The target is acireductone dioxygenase, with this sequence: TGTNPYVSASTSEPQKWLQQQQEGFPDGFSGLDADNYETDPHLKEIREAENYSWMDIITIHKDKLPNYEEKIKTFYEEHLHLDDEIRYILDGSGYFDVRDKDDKWIRISMEKGDMITLPAGIYHRFTLDENNYVKAMRLFVGEPVWTAYNRPADDFAARKQYMKFLAEEAQ

The starting nanobody, numbered sequentially along its chain like the target, is: EVQLVESGGGLVQPGRSLTLSCAASGFTISLYFMGWYRQAPGKQRELVAAINDGVTNYADSVKGRFTISRDNAKNSIYLQMNSLRPEDTALYYCAARDLVYGGFYWGQGTQVTVSS

Folding the sequences together gives this model.
């Protein structure tokens, strides 16, 4: 039911998912302006369309993130969340690893200006590249619940719904 | 030791203004999500306003009337409350949250009472 033309990790196939990440729409998408996100009308349109009423900014860098080394390890542990995760790269870069339908890792390269949606229940992890820096906006429908659950976490309703979604898309 | 100390609460008439202050110690507020929450009797604690980096979040009920601000040199946040209404009556808490870990640090709260 979403109408977001930019990015979704909601498909059952990695190539289709990556294609949706890369395909923009001419008039409904002219690119996000990461340098001027505060006043970017395209970001505002996405937030209104998807009801992303909450946002914050996280800067992952040794000098900007308390307990950096512990948190970097935590991000790289394979996990799921019970809510959708939307990340918009404002500066820097990094990798999201997600599982495909055969439970194999797919590495998604994220750079400034990129937005990704990781649906509730998808197993994933995050790591920095060699530049060791990313600044990202996190978007949510309302005030988020901040809990991650390391794999195995198959008994959550969000996980079962995600797997049902994948099965329906594969038809 | 992490501490959050609120001040500035009181009894005010509807339509008036009040400024709340929260002084933080034991951590650097610019590296954290900082916010004001309130709890009216018999209700759940709710977000009023929050600030993180250059981003602010406001509850719909206060948008346009309340303004959160931050002074990094004093390690403090403030809540400017204008056009106060009786429904703004609540205990107001300063809160801090690590951007990754889920736990909140809370102050003791400061009471705001708006009465005609």
């Amino acid at each position: 039911t979403g109408t977001n033309p930019y990015v979704s990790a909601s498909t059952s196939e990695p190539q289709k998912w990556l294609q949706q990440q890369q395909e923009g729409f001419p008039d409904g998408f002219s690119g996000l302006d990461a340098d001027n996100y505060e006043t970017d009308p395209h970001l505002k349109e996405i937030r209104e369309a998807e009801n992303y009423s909450w946002m914050d900014i996280i800067t992952i860098h040794k000098d900007k993130l308390p307990n950096y080394e512990e948190k970097i390890k935590t991000f790289y542990e394979e996990h799921l969340h019970l809510d959708d995760e939307i990340r918009y790269i404002l500066d820097g870069s990094g990798y999201f690893d997600v599982r495909d339908k055969d439970d194999k890792w797919i590495r998604i390269s994220m750079e400034k200006g990129d937005m990704i949606t990781l649906p509730a229940g998808i197993y994933h992890r995050f790591t920095l590249d060699e530049n060791n820096y990313v600044k990202a906006m996190r978007l949510f429908v309302g005030e988020p619940v901040w809990t991650a659950y390391n794999r195995p976490a198959d008994d959550f309703a969000a996980r079962k719904q995600y797997m049902k979604f994948l099965a329906e898309e594969a038809q | 030791e992490v501490q959050l100390v609120e001040s500035g609460g009181g009894l005010v008439q509807p339509g008036r203004s009040l400024t709340l202050s929260c002084a933080a110690s034991g951590f650097t507020i610019s590296l954290y999500f900082m916010g004001w929450y309130r709890q009216a009797p018999g209700k759940q604690r709710e977000l009023v306003a929050a600030i993180n980096d250059g981003v602010t979040n406001y509850a719909d009920s206060v948008k346009g009337r309340f303004t959160i601000s931050r002074d990094n040199a004093k390690n403090s946040i403030y809540l400017q409350m204008n056009s106060l209404r009786p429904e703004d009556t609540a205990l107001y808490y300063c809160a801090a949250r690590d951007l990754v870990y889920g736990g909140f640090y809370w102050g003791q709260g400061t009471q705001v009472t708006v009465s005609s």

None of these binders has been made or assayed, so every structure and effect on binding is a prediction.

## Candidate 1: Asp53Thr/Phe104Leu

Asp53Thr/Phe104Leu is predicted to weaken binding severely. In the starting nanobody, Asp53 of CDR2 rests against target Ile57, while Phe104 of CDR3 has no consistent contact. The variant cannot be placed reliably on the target, and either replacement could be responsible. The start remains the running best.

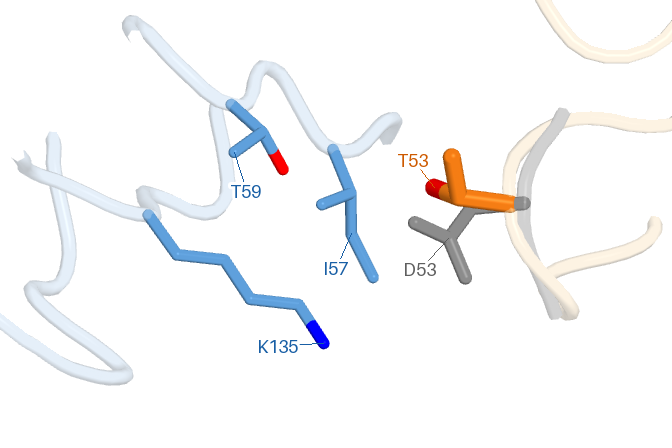
Asp53Thr overlaid on the earlier pose, with the old side chain in gray, the new one in orange, and target Ile57, Thr59 and Lys135 in blue. The close-ups each come from a single predicted structure, whose polar contacts are dashed; a bond that most other predictions lack is treated as absent in the text.

## Candidate 2: Asn57Tyr

Asn57Tyr, in CDR2, brings a large predicted loss. The asparagine lies against target Trp54 and hydrogen-bonds to the backbone of target Met55. With tyrosine there is no dependable binding mode, perhaps because the ring is too bulky to sit so close to the target's strand.

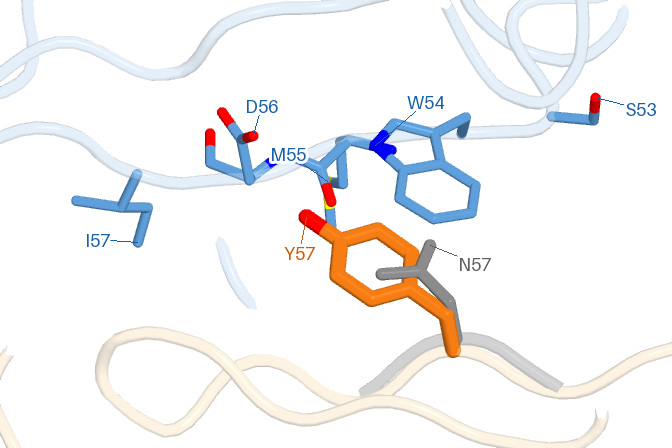
Asn57Tyr overlaid on the earlier pose, beside the target strand from Ser53 to Ile57.

## Candidate 3: Asn52Thr

With Asn52Thr, the nanobody is expected to be a much weaker binder. Asn52 of CDR2 hydrogen-bonds to the same target strand, at the backbone of Ile57. Threonine is also polar, but its shorter, branched side chain may fit this spot poorly. The modelled complex is too uncertain to confirm that.

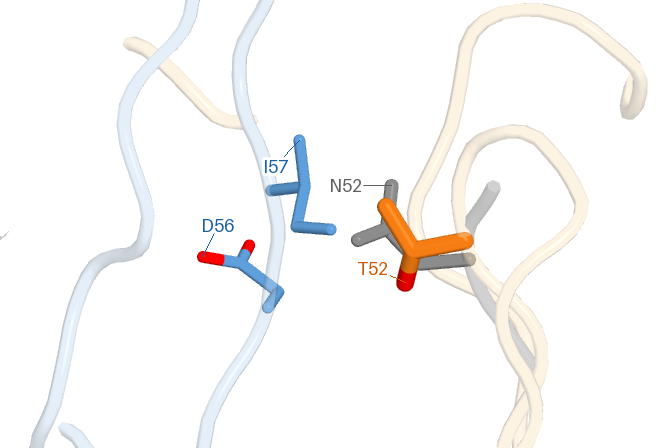
Asn52Thr near target Asp56 and Ile57.

## Candidate 4: Gly102Asp

Gly102Asp, in CDR3, is predicted to strengthen binding. Glycine only grazes target Trp146, whereas aspartate lies along the target loop from Val145 to Thr147. There it hydrogen-bonds to the backbone of Trp146 and Thr147 and to the Thr147 side chain. Binder Arg97 also gains a hydrogen bond to the backbone of target Pro144, and binder Leu99 reaches target Leu65.

A carboxylate is a good acceptor for backbone amides and hydroxyls, but giving up a flexible glycine may also help by steadying CDR3. This candidate becomes the running best.

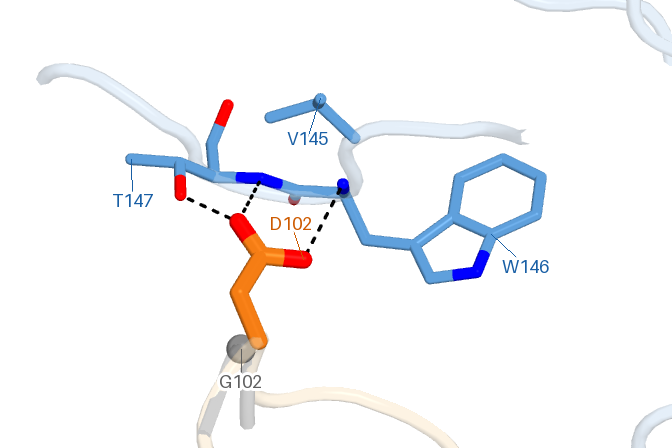
Gly102Asp with target Val145, Trp146 and Thr147.

## Candidate 5: Tyr101Glu/Asp102Leu

The CDR3 pair Tyr101Glu/Asp102Leu gives a poorer predicted binder. Binder Tyr101 hydrogen-bonds to Glu70 and leans on Lys71 in a target helix. Glutamate keeps the lysine contact and bonds to target Asn67, but brings a negative charge close to Glu70. Binder Leu102 touches target Thr147 without the aspartate's hydrogen bonds. Charge repulsion is a plausible cause, though the two replacements cannot be separated, and neither is kept.

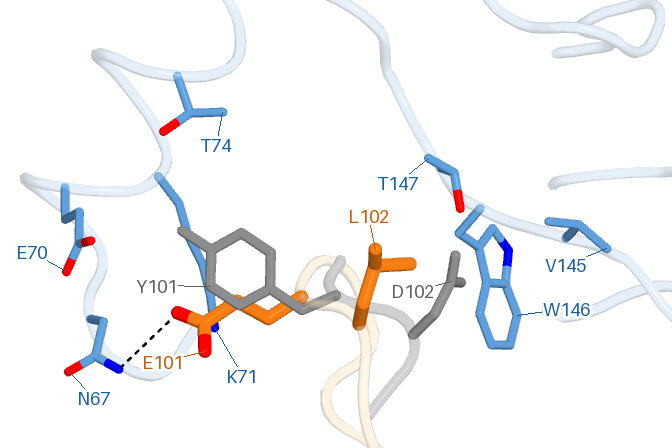
Tyr101Glu/Asp102Leu with target Asn67, Glu70, Lys71 and the Val145 to Thr147 loop.

## Candidate 6: Ala50Ser

Ala50Ser, in CDR2, is predicted to be tolerated, with no clear benefit. Alanine brushes target Trp54, and serine has no lasting contact. Binder Leu47 and Asn57 also lose touch with Trp54, as does binder Val55 with target Met55. A new salt bridge between binder Asp53 and target Lys135 may compensate. The running best keeps alanine.

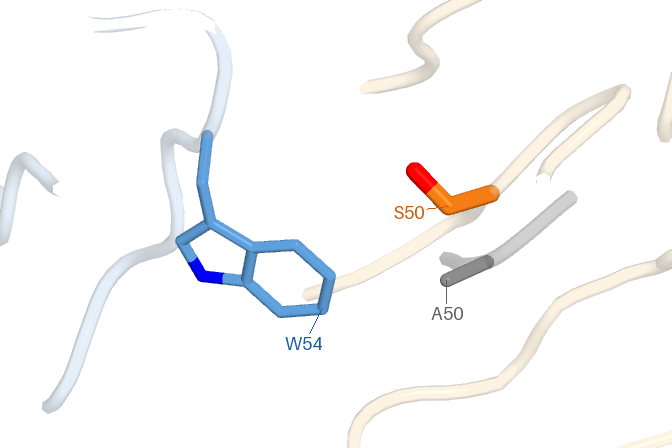
Ala50Ser beside target Trp54.

## Candidate 7: Asn52Ile/Asp102Glu

Asn52Ile/Asp102Glu is predicted to be very damaging. In CDR2, isoleucine touches target Asp56 but cannot reproduce the asparagine's hydrogen bond to the backbone of target Ile57. In CDR3, the longer glutamate holds on to target Thr147 but gives up Val145 and Trp146. Both may contribute, although candidate 3 suggests that losing Asn52 could be enough.

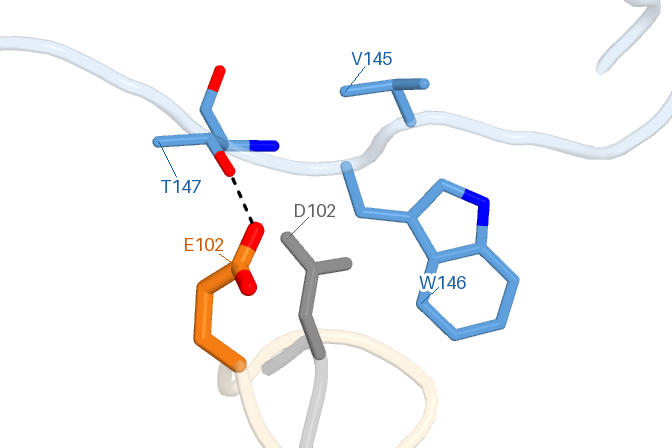
Asp102Glu with target Val145, Trp146 and Thr147.

## Candidate 8: Asn57Phe/Arg97Val

A large predicted loss follows from Asn57Phe/Arg97Val. In the running best, Asn57 and Arg97 hydrogen-bond to the target backbone at Met55 and Pro144, and rest on target Trp54 and Trp146, respectively. Neither new side chain can form such bonds, and both differ greatly in shape from the old, which may explain why no credible complex emerges.

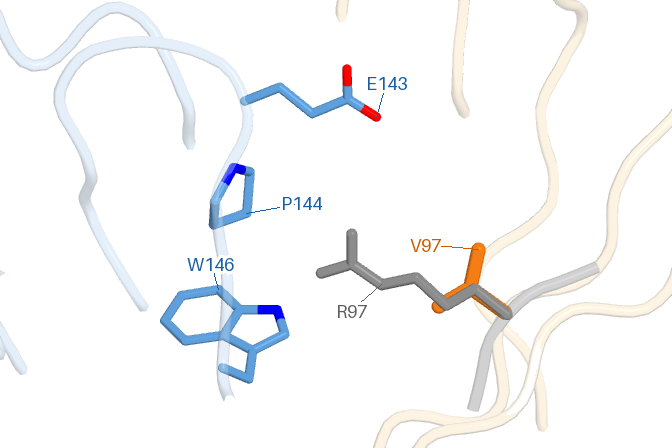
Arg97Val overlaid on the earlier pose, with target Glu143, Pro144 and Trp146.

## Candidate 9: Asp53Leu/Asp98Phe

Asp53Leu/Asp98Phe is a far poorer predicted binder. Hydrophobic residues take the place of CDR2 Asp53, which touches target Ile57, and CDR3 Asp98, which forms a salt bridge with target Lys71. Losing that charge pair is a reasonable suspect, but the variant's placement is uncertain and neither replacement is tested alone.

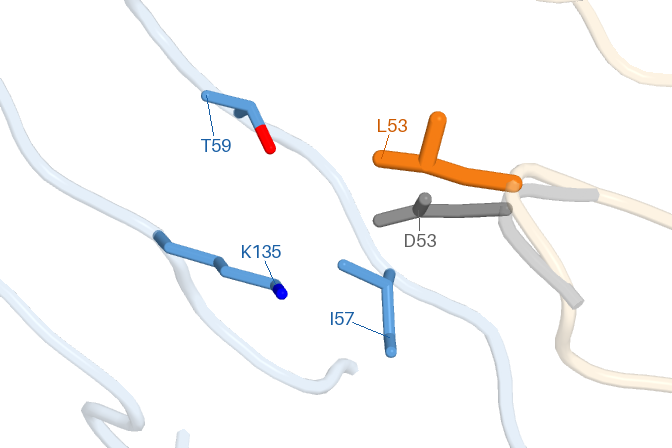
Asp53Leu overlaid on the earlier pose, with target Ile57, Thr59 and Lys135.

## Candidate 10: Val55Ile

Val55Ile leaves predicted binding essentially unchanged. This CDR2 valine sits against target Met55 and Ile57. Isoleucine, one carbon larger, keeps both contacts and also reaches target Tyr37. The extra contact apparently adds little, and the replacement is not carried forward.

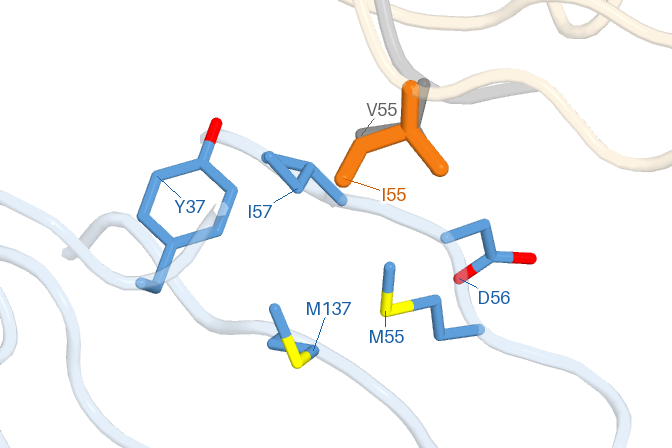
Val55Ile with target Tyr37, Met55, Asp56, Ile57 and Met137.

## Candidate 11: Leu99Tyr

Leu99Tyr, in CDR3, is predicted to be neutral. Like leucine, tyrosine contacts target Ile58 and Leu65, and its backbone hydrogen-bonds to target Arg138, so there appears to be room for a ring. Binder Phe33 now meets target Asp56 and binder Asp53 pairs with target Lys135, without a net benefit. The running best retains leucine.

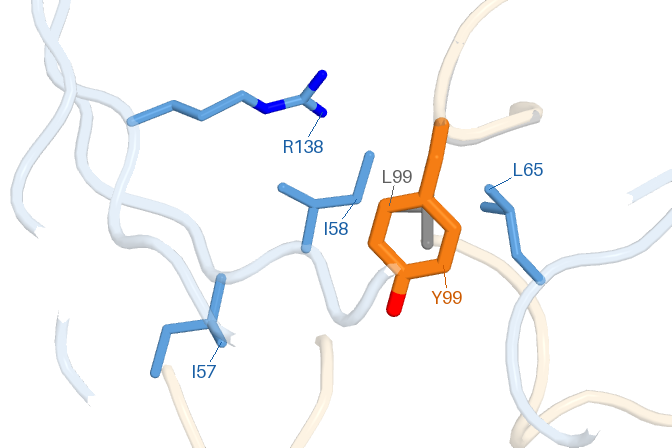
Leu99Tyr with target Ile57, Ile58, Leu65 and Arg138.

## Candidate 12: Asp102Pro

The Asp102Pro variant is expected to bind about as well as the running best. Proline only skims target Thr147 and loses the aspartate's hydrogen bonds. The contacts that binder Arg97 and Leu99 gained in candidate 4 also go, while binder Tyr101 picks up target Asn67.

These contacts do not explain the even result. Proline's rigidity may make up for the lost bonds, which would suggest that the shape of CDR3 matters here. Aspartate is retained.

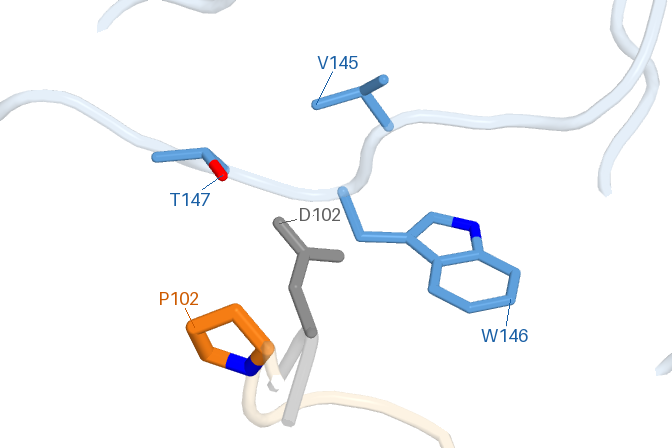
Asp102Pro beside target Val145, Trp146 and Thr147.

## Candidate 13: Val55Trp/Leu99Phe

Val55Trp/Leu99Phe yields a predicted gain. In CDR2, tryptophan trades target Met55 for Asp56, stays against Ile57 and hydrogen-bonds to its backbone. In CDR3, phenylalanine trades target Leu65 for Asp56, keeping the Ile58 contact and the backbone bond to Arg138. Binder Phe33 also meets target Asp56.

Meanwhile, binder Leu47 and Asn57 come away from target Trp54, and Asn57 loses its bond to target Met55. Broad aromatic surfaces against the strand may outweigh those losses. Both replacements enter the running best.

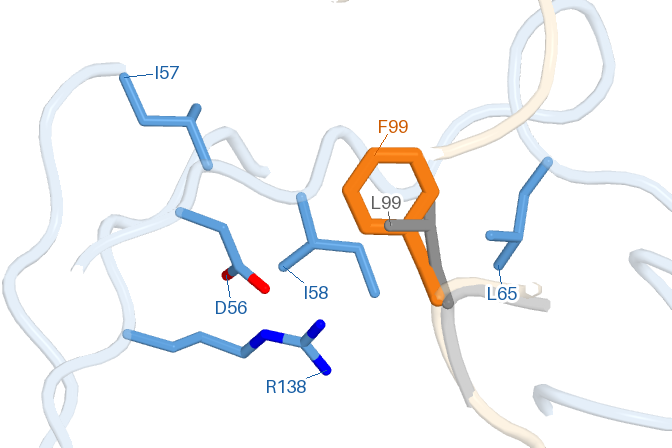
Leu99Phe with target Asp56, Ile57, Ile58, Leu65 and Arg138.

## Candidate 14: Leu31Phe/Asp98Trp

Leu31Phe/Asp98Trp is predicted to weaken binding sharply. Leu31 of CDR1 rests on Lys64 and Pro66 in a target loop, and binder Asp98 pairs with target Lys71. With larger rings at both positions, no trustworthy arrangement is found. As in candidate 9, the salt bridge is removed, but crowding at either site could also be responsible.

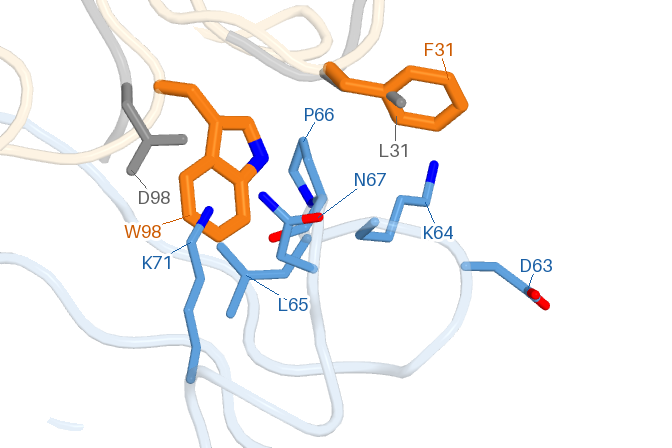
Leu31Phe/Asp98Trp overlaid on the earlier pose, with target Asp63 to Asn67 and Lys71.

## Candidate 15: Phe99Leu

The reversal Phe99Leu produces a predicted loss. Leucine keeps the contact with target Ile58 and the backbone bond to target Arg138, but does not reach target Asp56. Binder Arg97 regains contact with target Trp146. Because binder Trp55 stays in place, this comparison shows that Phe99 itself contributes in this setting, probably by covering more of the strand. Phenylalanine stays.

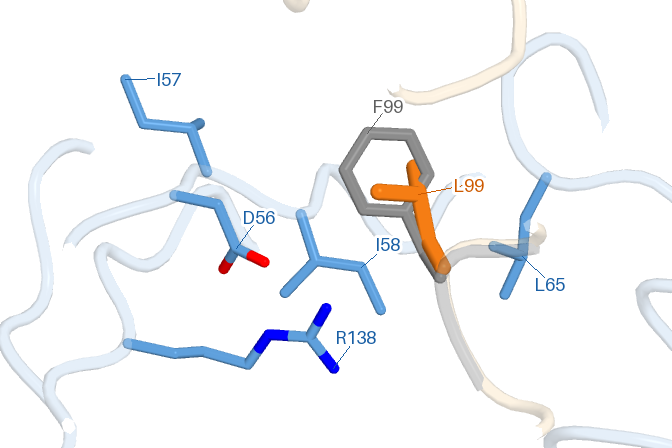
Phe99Leu with target Asp56, Ile57, Ile58, Leu65 and Arg138.

## Candidate 16: Arg97Ile/Tyr101Ser

Arg97Ile/Tyr101Ser is expected to make a much weaker binder. These CDR3 positions serve different parts of the site: Arg97 bonds to the backbone of target Pro144, while Tyr101 engages target Glu70 and Lys71. The shorter side chains probably cannot span those gaps, although the complex is too poorly defined to tell.

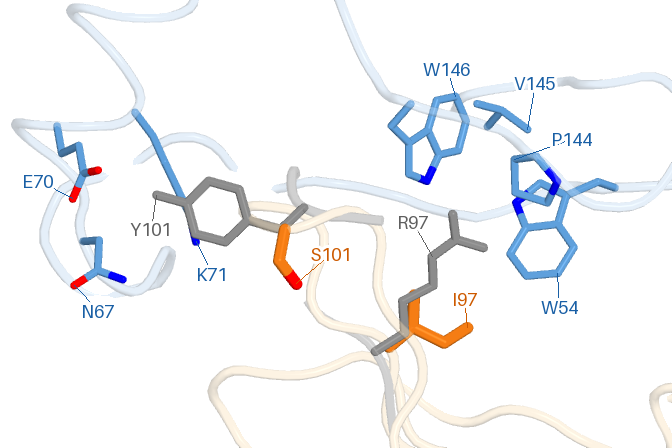
Arg97Ile/Tyr101Ser overlaid on the earlier pose, with target residues including Glu70, Lys71, Pro144 and Trp146.

## Candidate 17: Tyr32Trp/Val100Ile

Tyr32Trp/Val100Ile is predicted to be highly damaging. Tyr32 of CDR1 lies against target Pro66, and Val100 of CDR3 nestles against Lys71 and Phe75 of the target helix. Both replacements add bulk while keeping similar chemistry, yet the variant has no reliable placement. At least one of these sites may have little spare room.

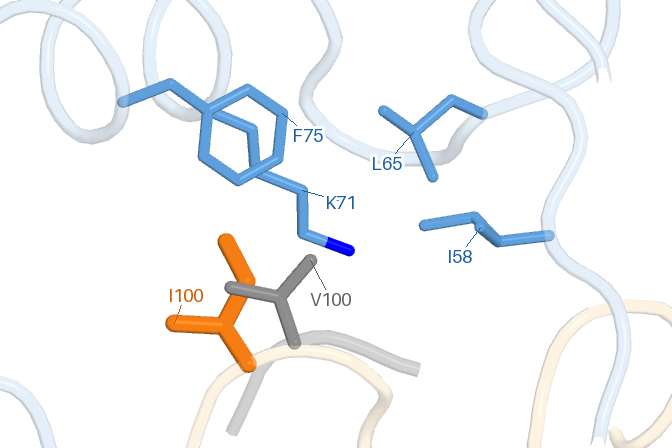
Val100Ile with target Ile58, Leu65, Lys71 and Phe75.

## Candidate 18: Phe33Ile

Phe33Ile, in CDR1, is predicted to be advantageous. Phenylalanine contacts target Trp54 and Asp56, whereas isoleucine meets target Trp146. Binder Leu47, Ala50 and Trp55 all gain contact with target Trp54, while binder Asp102 loses target Val145. The smaller side chain may let its neighbours close in around Trp54. This candidate becomes the running best.

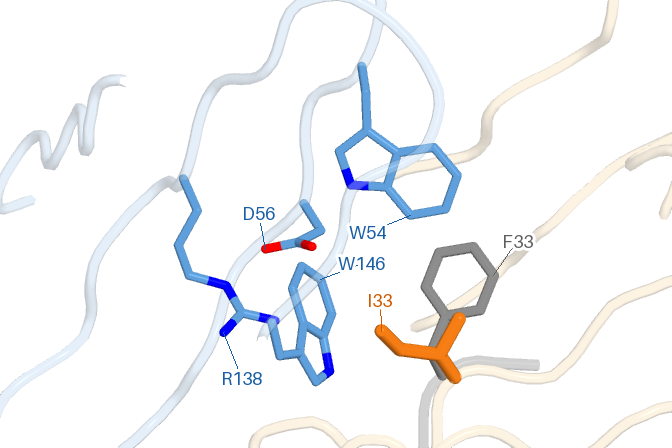
Phe33Ile with target Trp54, Asp56, Arg138 and Trp146.

## The final design and what the target favors

The best design overall carries Phe33Ile/Val55Trp/Leu99Phe/Gly102Asp and is expected to be a much stronger binder than the start, with a confidently modelled interface.

Its sequence is: EVQLVESGGGLVQPGRSLTLSCAASGFTISLYIMGWYRQAPGKQRELVAAINDGWTNYADSVKGRFTISRDNAKNSIYLQMNSLRPEDTALYYCAARDFVYDGFYWGQGTQVTVSS

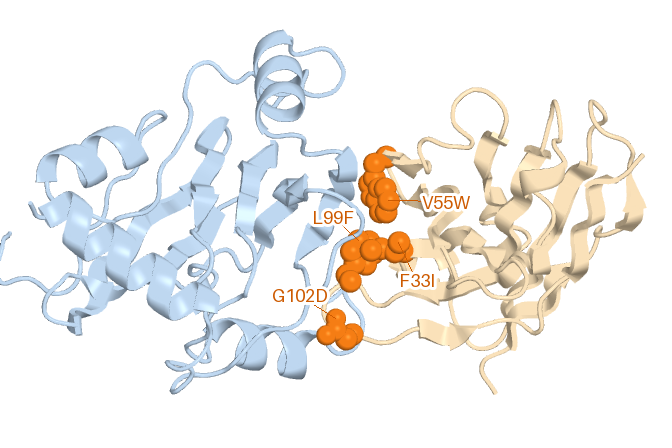
The final complex, with the target in pale blue, the binder in pale orange, and the side chains that differ from the start as orange spheres.

Along the target strand from Trp54 to Ile58, the predictions favor hydrophobic cover together with backbone hydrogen bonds. On the binder, that means phenylalanine at 99, accompanied by a tryptophan at 55 whose separate benefit is not established. They also favor keeping Asn57 and Asn52, although the latter shows no steady contact in the final model.

At the target loop from Glu143 to Thr147, they favor isoleucine over phenylalanine at binder position 33, and aspartate over glycine at 102, where proline is also tolerated. Binder Arg97 and framework Tyr37 supply polar partners for target Glu143. At the target helix, the favored binder keeps an acidic Asp98 for Lys71, a compact Val100 against Phe75, and a hydrogen-bonding Tyr101 for Glu70. Binder Leu31 and Tyr32 cover nearby target Pro66.

The predictions argue most directly against threonine at binder position 52 and tyrosine at 57. With less certainty, because the replacements come in pairs, they also disfavor a negative charge beside target Glu70, the loss of binder Asp53, Arg97 or Asp98, and extra bulk at binder positions 31, 32 and 100.